The starting design is an 80-residue minibinder that lays two helices against a mostly helical patch of a DUF3806 domain-containing protein from Agromyces. In this document, the structures and every effect on binding are inferred by computation, not observed.

Target sequence: MPLFGNRSRSALPPLAELVEQEREWIDAHLDLVEGTGTDVADADQVRGLYEHWAGRWKRINPPERSDPRTRINALGVALGEHLVRCTSLEWRITTDEYRPELVVINPRSRTMLSPVQLVEQNWLAEKPGTFITEVVEVERARNPAKGRRGRP

Starting design: DEVRRLLRFLDEMVDLFAEELYEARRRGGSSDPEARRRFRAAWARFARRIEARIAASAIRSEEAKRFVSIIQKVERLLDE

Modelled complex:
């Protein structure tokens, strides 16, 4: 699923490498995900965590639901990190948007995804977690890994 | 300002872990001890990063008290 849906012809927005603050933000959310016993390297486990958290949240009456922001962020970070580990996609941050956003990109294939926004869109639309394993399957085929797994 | 945002995030993270720990306790068996071990390890890594950031910043007495309060919440949670 493309970011913003109508970007097929435009150049990628301005992007930058992550700085320490952004890396720490990612690492904090990965610590939370791993603290649940979820293996980020396993897309089925990331999907399972989404279904666990979103399912529990949906069962709570709307006025009593907690803010899902941190769960959505953690799931988006987990999905993005999985993609970076198993494909040629790389983390970047947008610099010329209304709000900076973490994305995973491959300029050669013209791939840019915002995994946090993808999770958010599906969570708010009350969709099941199948989009997680579907996007991983698509991106593994489109952006195959180049042998850099296991190295920072 | 940055410290305030970090403390809010930390508090939210602890609340989410508390939820996961209660779920592990309900499953029984070895689920709860394993969940506590994983959280303790993750918390130790995260706390070191946050402490370094706070130590590098000018921190007010109120913010320091809030950080201590969060640490005490984690210790109580892990001792249950």
């Amino acid at each position: 699923m493309p970011l913003f849906g109508n970007r097929s012809r435009s150049a990628l927005p301005p992007l930058a490498e992550l700085v320490e603050q952004e890396r720490e933000w990612i690492d904090a959310h990965l610590d939370l995900v791993e603290g649940t016993g979820t293996d980020v390297a396993d897309a089925d486990q990331v999907r399972g965590l989404y279904e666990h958290w979103a399912g529990r949240w949906k069962r709570i009456n709307p006025p009593e639901r907690s803010d899902p922001r941190t769960r959505i962020n953690a799931l988006g970070v987990a999905l993005g990190e999985h993609l970076v580990r198993c494909t040629s996609l790389e983390w970047r941050i947008t610099t010329d948007e209304y709000r900076p956003e973490l994305v995973v990109i491959n300029p050669r294939s013209r791939t840019m995804l915002s995994p946090v926004q993808l999770v958010e869109q599906n969570w708010l639309a009350e969709k099941p977690g199948t989009f997680i394993t579907e996007v991983v399957e698509v991106e593994r085929a489109r952006n195959p890994a180049k042998g850099r797994r296991g190295r920072p | 300002d940055e410290v305030r945002r970090l403390l809010r995030f930390l508090d939210e993270m602890v609340d989410l872990f508390a939820e996961e720990l209660y779920e592990a306790r309900r499953r029984g068996g070895s689920s709860d001890p394993e969940a506590r071990r994983r959280f303790r390890a993750a918390w130790a890594r995260f706390a070191r990063r946050i402490e370094a950031r706070i130590a590098a910043s000018a921190i007010r007495s109120e913010e320091a008290k809030r950080f201590v309060s969060i640490i005490q919440k984690v210790e109580r949670l892990l001792d249950e």

On binder helix 1, Phe9 rests on target Ala28 and His29, Leu16 lies against target Leu32, Thr70 and Arg71, and a series of glutamates meets target Trp53, Arg56, Thr70 and Arg71. Binder helix 2 sets Phe46 on target Ala28 and presents arginines to target Glu24, Asp31 and Glu34. All mutations are in the binder. Each mutant is made from, and compared with, the working design, the best one so far.

What happens when p.Glu19Asp in helix 1 is paired with p.Ala42His in helix 2?

Prediction: The mutant ranks worse and is set aside. Glu19 forms a salt bridge with target Arg71, while Ala42 only grazes target Asp31. Histidine may be too bulky there, but the mutant cannot be placed reliably on the target, so the cause is uncertain.

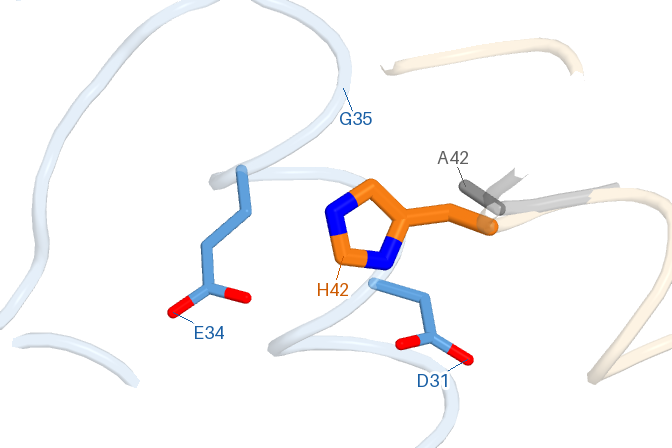
The p.Ala42His site near target Asp31, Glu34 and Gly35, with the old side chain gray, the new one orange and target residues blue. Dashes in these pictures mark polar contacts in a single prediction; only those that persist from model to model count as bonds in the text.

How does the design respond to p.Glu23Asp with p.Arg49Lys?

Prediction: The pair is predicted to impair binding. In the working design, Glu23 leans on target Arg56, and Arg49 touches target Asp27 and pairs with target Asp31. Both charges survive, yet no dependable binding arrangement emerges. Lysine may be a poor substitute for arginine's broad, hydrogen-bonding tip.

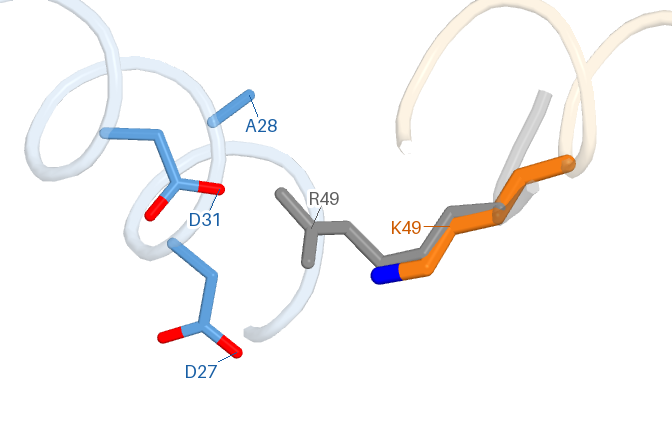
The p.Arg49Lys site with target Asp27, Ala28 and Asp31.

What follows from p.Glu23Leu and p.Arg38Gln?

Prediction: These mutations are expected to reduce affinity. Leucine removes a negative charge beside target Arg56, and glutamine shortens the side chain that lies over target Gly37. Either could matter, as the mutant's position is too uncertain to show new contacts.

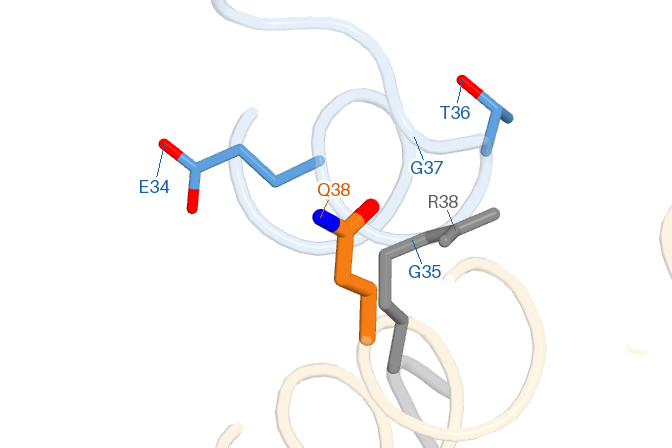
The p.Arg38Gln site with target Glu34, Gly35, Thr36 and Gly37.

How does p.Glu20Asp fare alongside p.Arg49Gln?

Prediction: The mutant ranks far worse. Glu20 hydrogen-bonds to target Trp53 and forms a salt bridge with target Arg56, partners that a shorter aspartate may struggle to reach. Neutral Gln49 cannot replace the ion pair with target Asp31. The model finds no convincing fit.

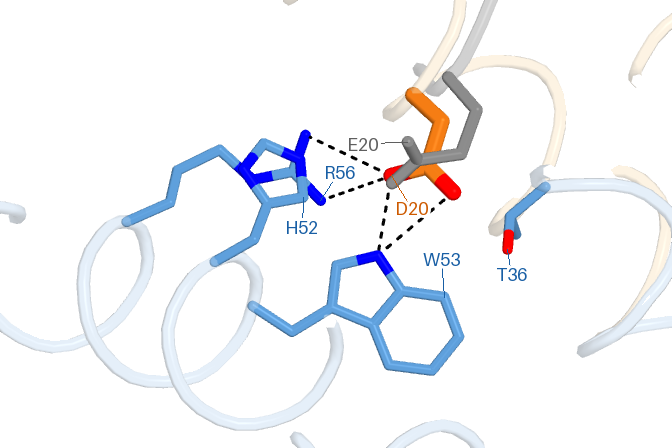
The p.Glu20Asp site with target Thr36, His52, Trp53 and Arg56.

What is the effect of p.Met13Phe in helix 1 with p.Arg49Ile in helix 2?

Prediction: This combination is predicted to destabilize the complex severely. Flexible Met13, which brushes target Ala28, Asp31 and Leu32, becomes a rigid ring, and a hydrocarbon replaces the charge facing target Asp31. Crowding or lost charge pairing could explain why the binder has no clear placement.

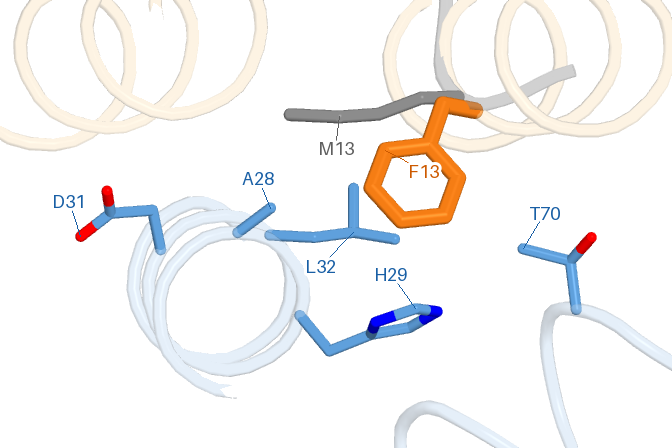
The p.Met13Phe site with target Ala28, His29, Asp31, Leu32 and Thr70.

What do p.Arg8Ile and p.Ala42Val do together?

Prediction: They are predicted to improve binding, and this mutant becomes the working design. Val42 settles against target Asp31, which alanine scarcely reached, and binder Leu16 trades target Thr70 for Trp53. Position 8 makes no lasting contact before or after. Snugger filling at 42 is a plausible reason, though the mutations are not tested apart.

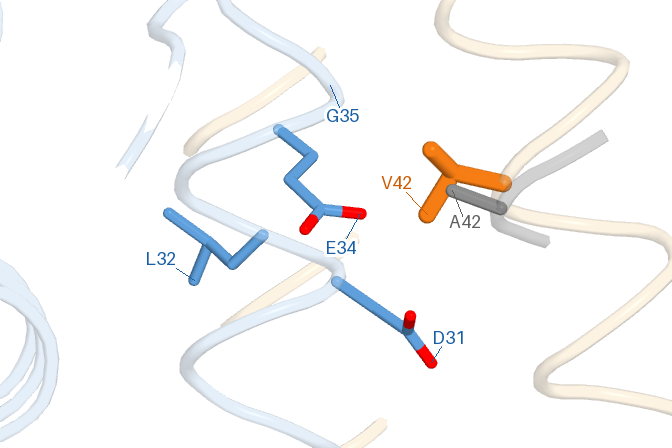
The p.Ala42Val site with target Asp31, Leu32, Glu34 and Gly35.

What comes of introducing p.Glu20Tyr and p.Arg45Tyr?

Prediction: A large drop in affinity is expected. Glu20 hydrogen-bonds to target Trp53, and Arg45 bridges target Asp31 and Glu34. Bulky, neutral rings probably suit neither polar site, and the mutant has no trustworthy docked position.

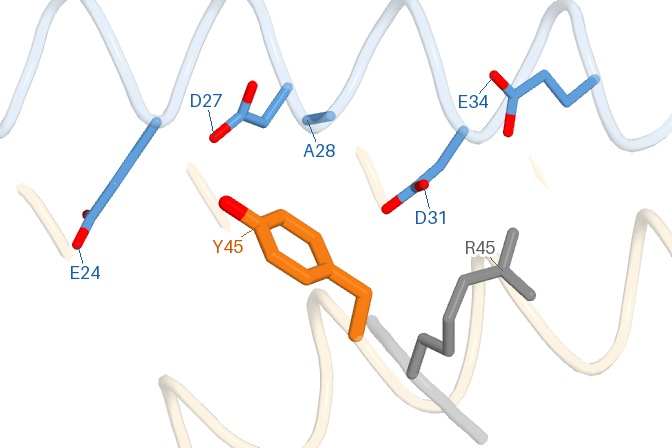
The p.Arg45Tyr mutant laid onto the earlier design's pose, with target Glu24, Asp27, Ala28, Asp31 and Glu34.

How does helix 1 respond to p.Leu16Ile with p.Glu19Asp?

Prediction: The mutant ranks far better, and both mutations join the working design. Ile16 keeps leucine's contacts with target Leu32, Trp53 and Arg71 and also reaches Thr70. Asp19 retains the salt bridge to target Arg71. Isoleucine's branching may fit this surface more closely, though the shorter acid could contribute too. Its presence here also shifts suspicion toward His42 in the first mutant.

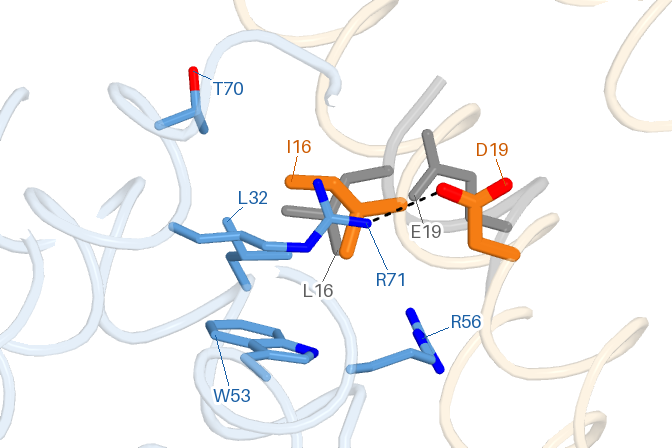
The p.Leu16Ile and p.Glu19Asp sites with target Leu32, Trp53, Arg56, Thr70 and Arg71.

What happens with p.Phe17Asn and p.Arg45Thr?

Prediction: The pair is predicted to be highly damaging. Phe17 covers target Leu32 and Gly35, which a small polar asparagine would do poorly. Threonine has neither the length nor the charge to bridge target Asp31 and Glu34. Both losses may underlie the absence of a well-defined complex.

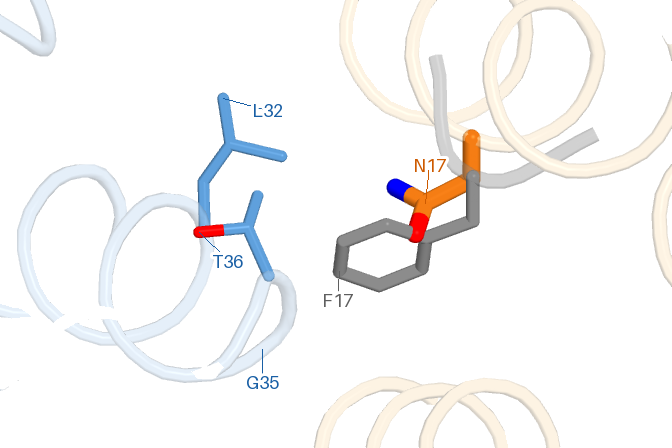
The p.Phe17Asn site with target Leu32, Gly35 and Thr36.

Where does a mutant carrying p.Glu12Ala and p.Ile16Asn rank?

Prediction: It ranks far worse, with no reliable placement. Alanine trims away the side chain that rests on target Thr70. Asparagine puts a polar amide where Ile16 meets target Leu32 and Trp53, and burying it without hydrogen-bond partners would likely be costly.

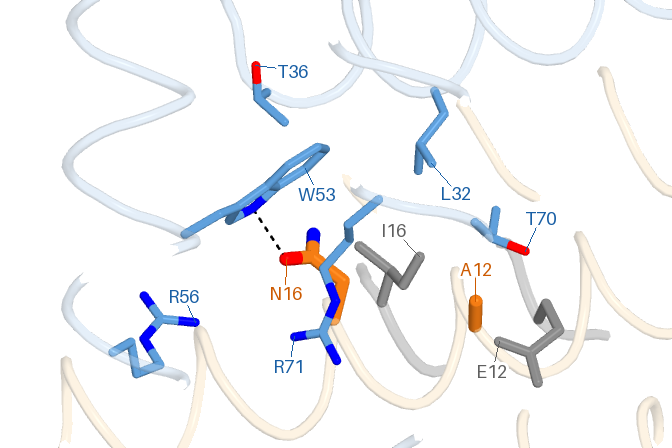
The p.Ile16Asn and p.Glu12Ala sites with target Leu32, Thr36, Trp53, Arg56, Thr70 and Arg71.

What is the result of p.Glu20Gln together with p.Arg38Asn?

Prediction: Binding is predicted to be strongly impaired. In the working design, Glu20 hydrogen-bonds to target His52 and Trp53 and pairs with Arg56. Gln20 turns instead to target Thr36 and its backbone. Asn38 loses arginine's hydrogen bond to the target Gly35 backbone and only skims Gly35 and Gly37. Charge at 20 and reach at 38 may both matter.

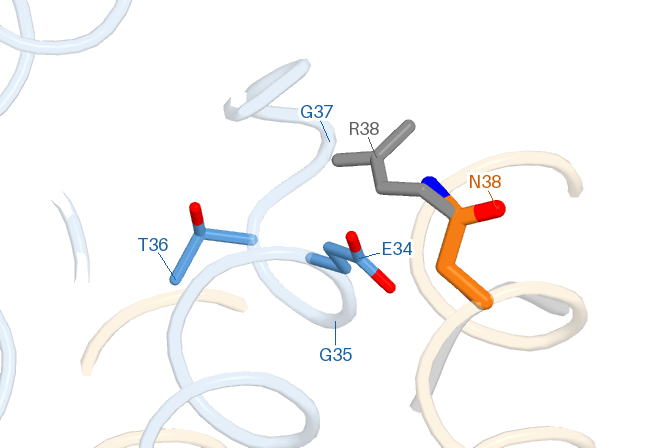
The p.Arg38Asn site with target Glu34, Gly35, Thr36 and Gly37.

How do p.Ile16Arg and p.Glu23Asp affect the complex?

Prediction: They are predicted to destabilize it greatly. Arginine brings a long, positive side chain into the spot between target Leu32, Trp53 and Arg71, risking both crowding and repulsion. That seems more disruptive than shortening the acid beside target Arg56, although the mutant's orientation is unresolved.

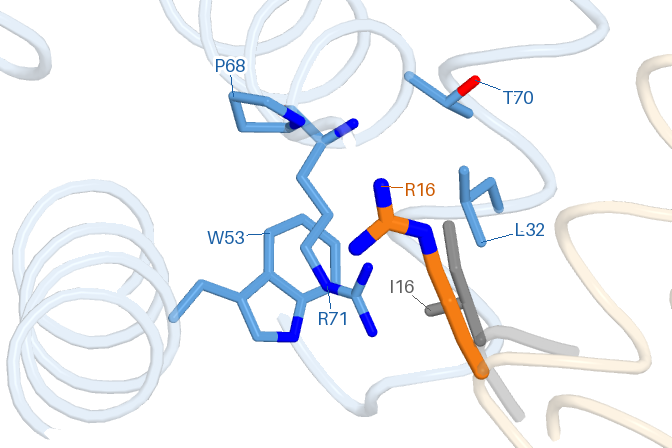
The p.Ile16Arg mutant laid onto the earlier design's pose, with target Leu32, Trp53, Pro68, Thr70 and Arg71.

What changes with p.Glu12Arg and p.Val42Ile?

Prediction: The mutant ranks worse. Arg12 makes only glancing contact with target Thr70, where glutamate sat firmly. Ile42 keeps target Asp31 and adds Gly35, so extra contact does not guarantee a better design. The looser fit at 12 or the added bulk at 42 could be responsible.

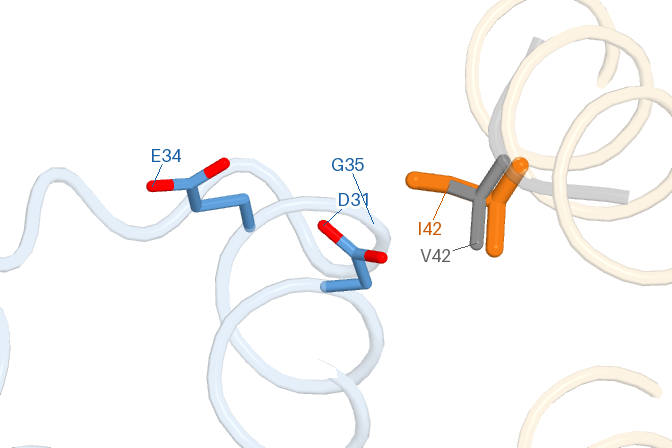
The p.Val42Ile site with target Asp31, Glu34 and Gly35.

What happens when p.Glu2Asp accompanies p.Val42Trp?

Prediction: Affinity is expected to fall sharply. Asp2 loses glutamate's hydrogen bond to target Gln21. Trp42 still lies on target Asp31, but binder Phe9 parts from target Leu32, while binder Glu12 gains a hydrogen bond to target Thr70. The large ring may be nudging the binder out of its seat.

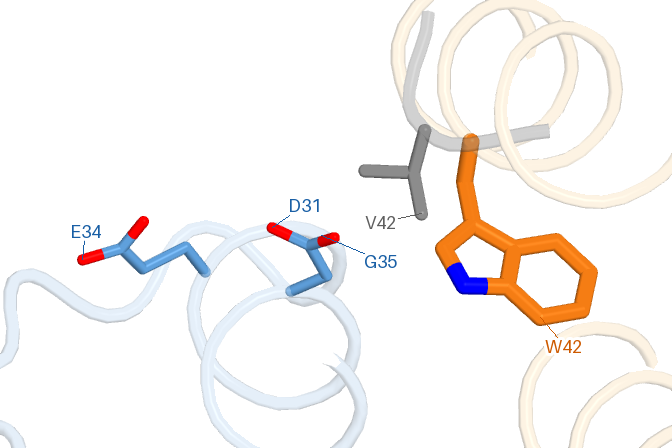
The p.Val42Trp site with target Asp31, Glu34 and Gly35.

How does p.Glu12Gln in helix 1 combine with p.Arg53Leu in helix 2?

Prediction: The pair is predicted to be advantageous and is carried into the working design. Gln12 rests on target Thr70 as glutamate did. Binder Leu53 gives up arginine's salt bridge to target Glu24 and finds no steady partner. These contacts do not explain the gain, but they suggest that this bridge is dispensable.

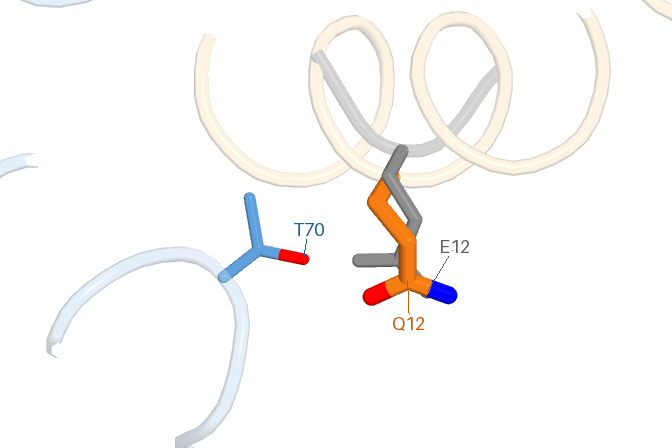
The p.Glu12Gln site with target Thr70.

What do p.Met13Ser and p.Glu23Asp bring about?

Prediction: They are predicted to impair binding severely. Ser13 still touches target Leu32, and Asp23 keeps the salt bridge to target Arg56 with less packing. However, binder Ile16 leaves target Leu32 and binder Phe17 leaves target Gly35. New hydrogen bonds from binder Gln12 to target Asp67 and the Thr70 backbone do not compensate. Shrinking methionine may loosen the hydrophobic cluster.

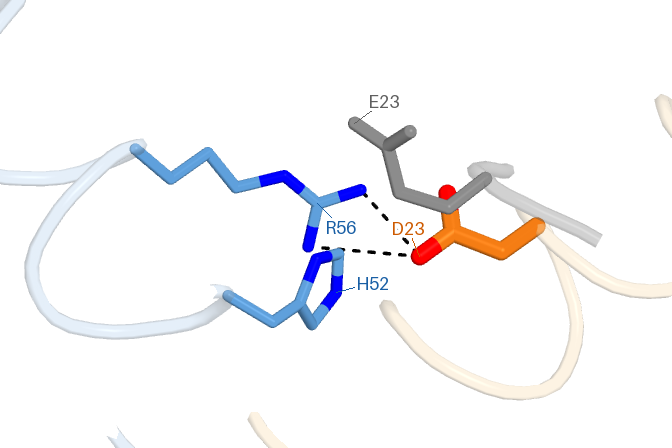
The p.Glu23Asp site with target His52 and Arg56.

What if p.Glu23Asp is paired with p.Leu53Tyr instead?

Prediction: The mutations are predicted to be tolerated, ranking about the same, and the working design is unchanged. Asp23 again holds its salt bridge to target Arg56, which binder Asp19 now also engages. Binder Tyr53, like leucine, has no stable target contact. This suggests that the partners of Asp23 in earlier mutants, namely Lys49, Arg16 and Ser13, account for most of those losses.

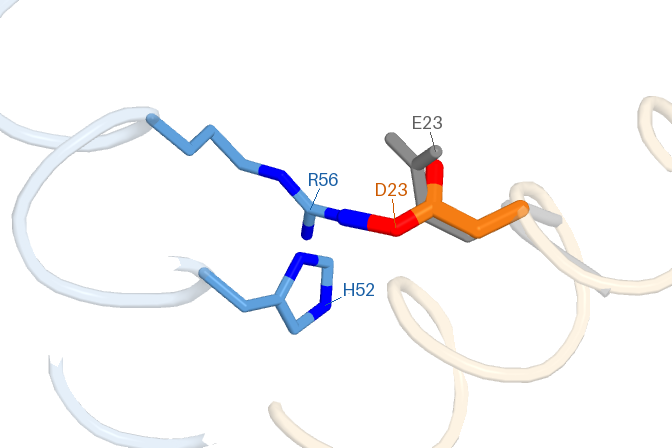
The p.Glu23Asp site shown beside target His52 and Arg56.

How does helix 2 respond to p.Arg45Glu with p.Arg49Asn?

Prediction: The mutant ranks far worse and lacks a credible binding position. Arg45 pairs with target Asp31 and Glu34, and Arg49 now pairs with target Glu24. Reversing one charge and removing the other probably turns attraction to this acidic surface into repulsion.

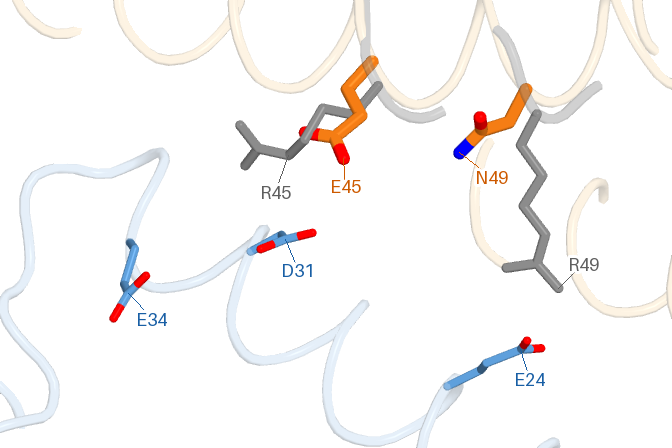
The p.Arg45Glu and p.Arg49Asn sites with target Glu24, Asp31 and Glu34.

What is the effect of p.Phe9Tyr with p.Arg45Leu?

Prediction: A major destabilization of the complex is predicted. Phe9 nestles among target Ala28, His29, Leu32 and Thr70, where an added hydroxyl may not fit. Leucine cannot form the salt bridges to target Asp31 and Glu34. With the mutant's placement in doubt, the two effects cannot be separated.

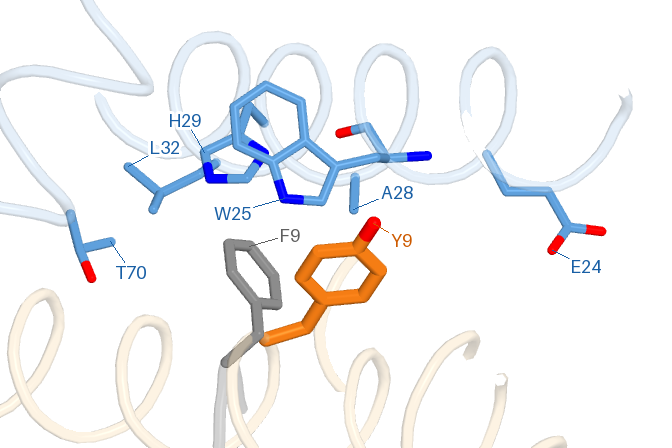
The p.Phe9Tyr mutant laid onto the earlier design's pose, with target Glu24, Trp25, Ala28, His29, Leu32 and Thr70.

The best design overall carries p.Arg8Ile, p.Glu12Gln, p.Leu16Ile, p.Glu19Asp, p.Ala42Val and p.Arg53Leu. It ranks far better than the starting design, and its interface is predicted with confidence.

Final design: DEVRRLLIFLDQMVDIFADELYEARRRGGSSDPEARRRFRAVWARFARRIEALIAASAIRSEEAKRFVSIIQKVERLLDE

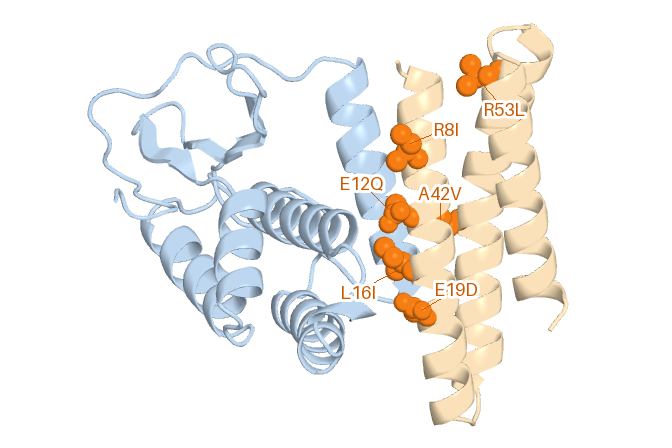
The whole final complex, with the target pale blue, the binder pale orange and side chains that differ from the start as orange spheres.

For this target, the predictions favor a hydrophobic center flanked by complementary charges. Binder Phe9, Met13, Ile16 and Phe17 gather around target Leu32, with Phe46 on target Ala28 and Gln12 on target Thr70. On one side, helix 1 supplies acids: Asp19 for target Arg71, Glu20 for target His52 and Trp53, and either glutamate or aspartate at 23 for target Arg56. On the other, helix 2 supplies arginines: Arg38 for the target Gly35 backbone, Arg45 for target Asp31 and Glu34, and Arg49 for target Glu24. Binder position 42 appears to suit a compact side chain such as valine, while positions 8 and 53 need no target contact.

The predictions argue against polar or charged residues in the hydrophobic center, large rings at 42, and any of the tested replacements for binder Glu20, Arg38, Arg45 or Arg49. Because the mutations come in pairs, each preference is an inference, best supported where several different substitutions point the same way.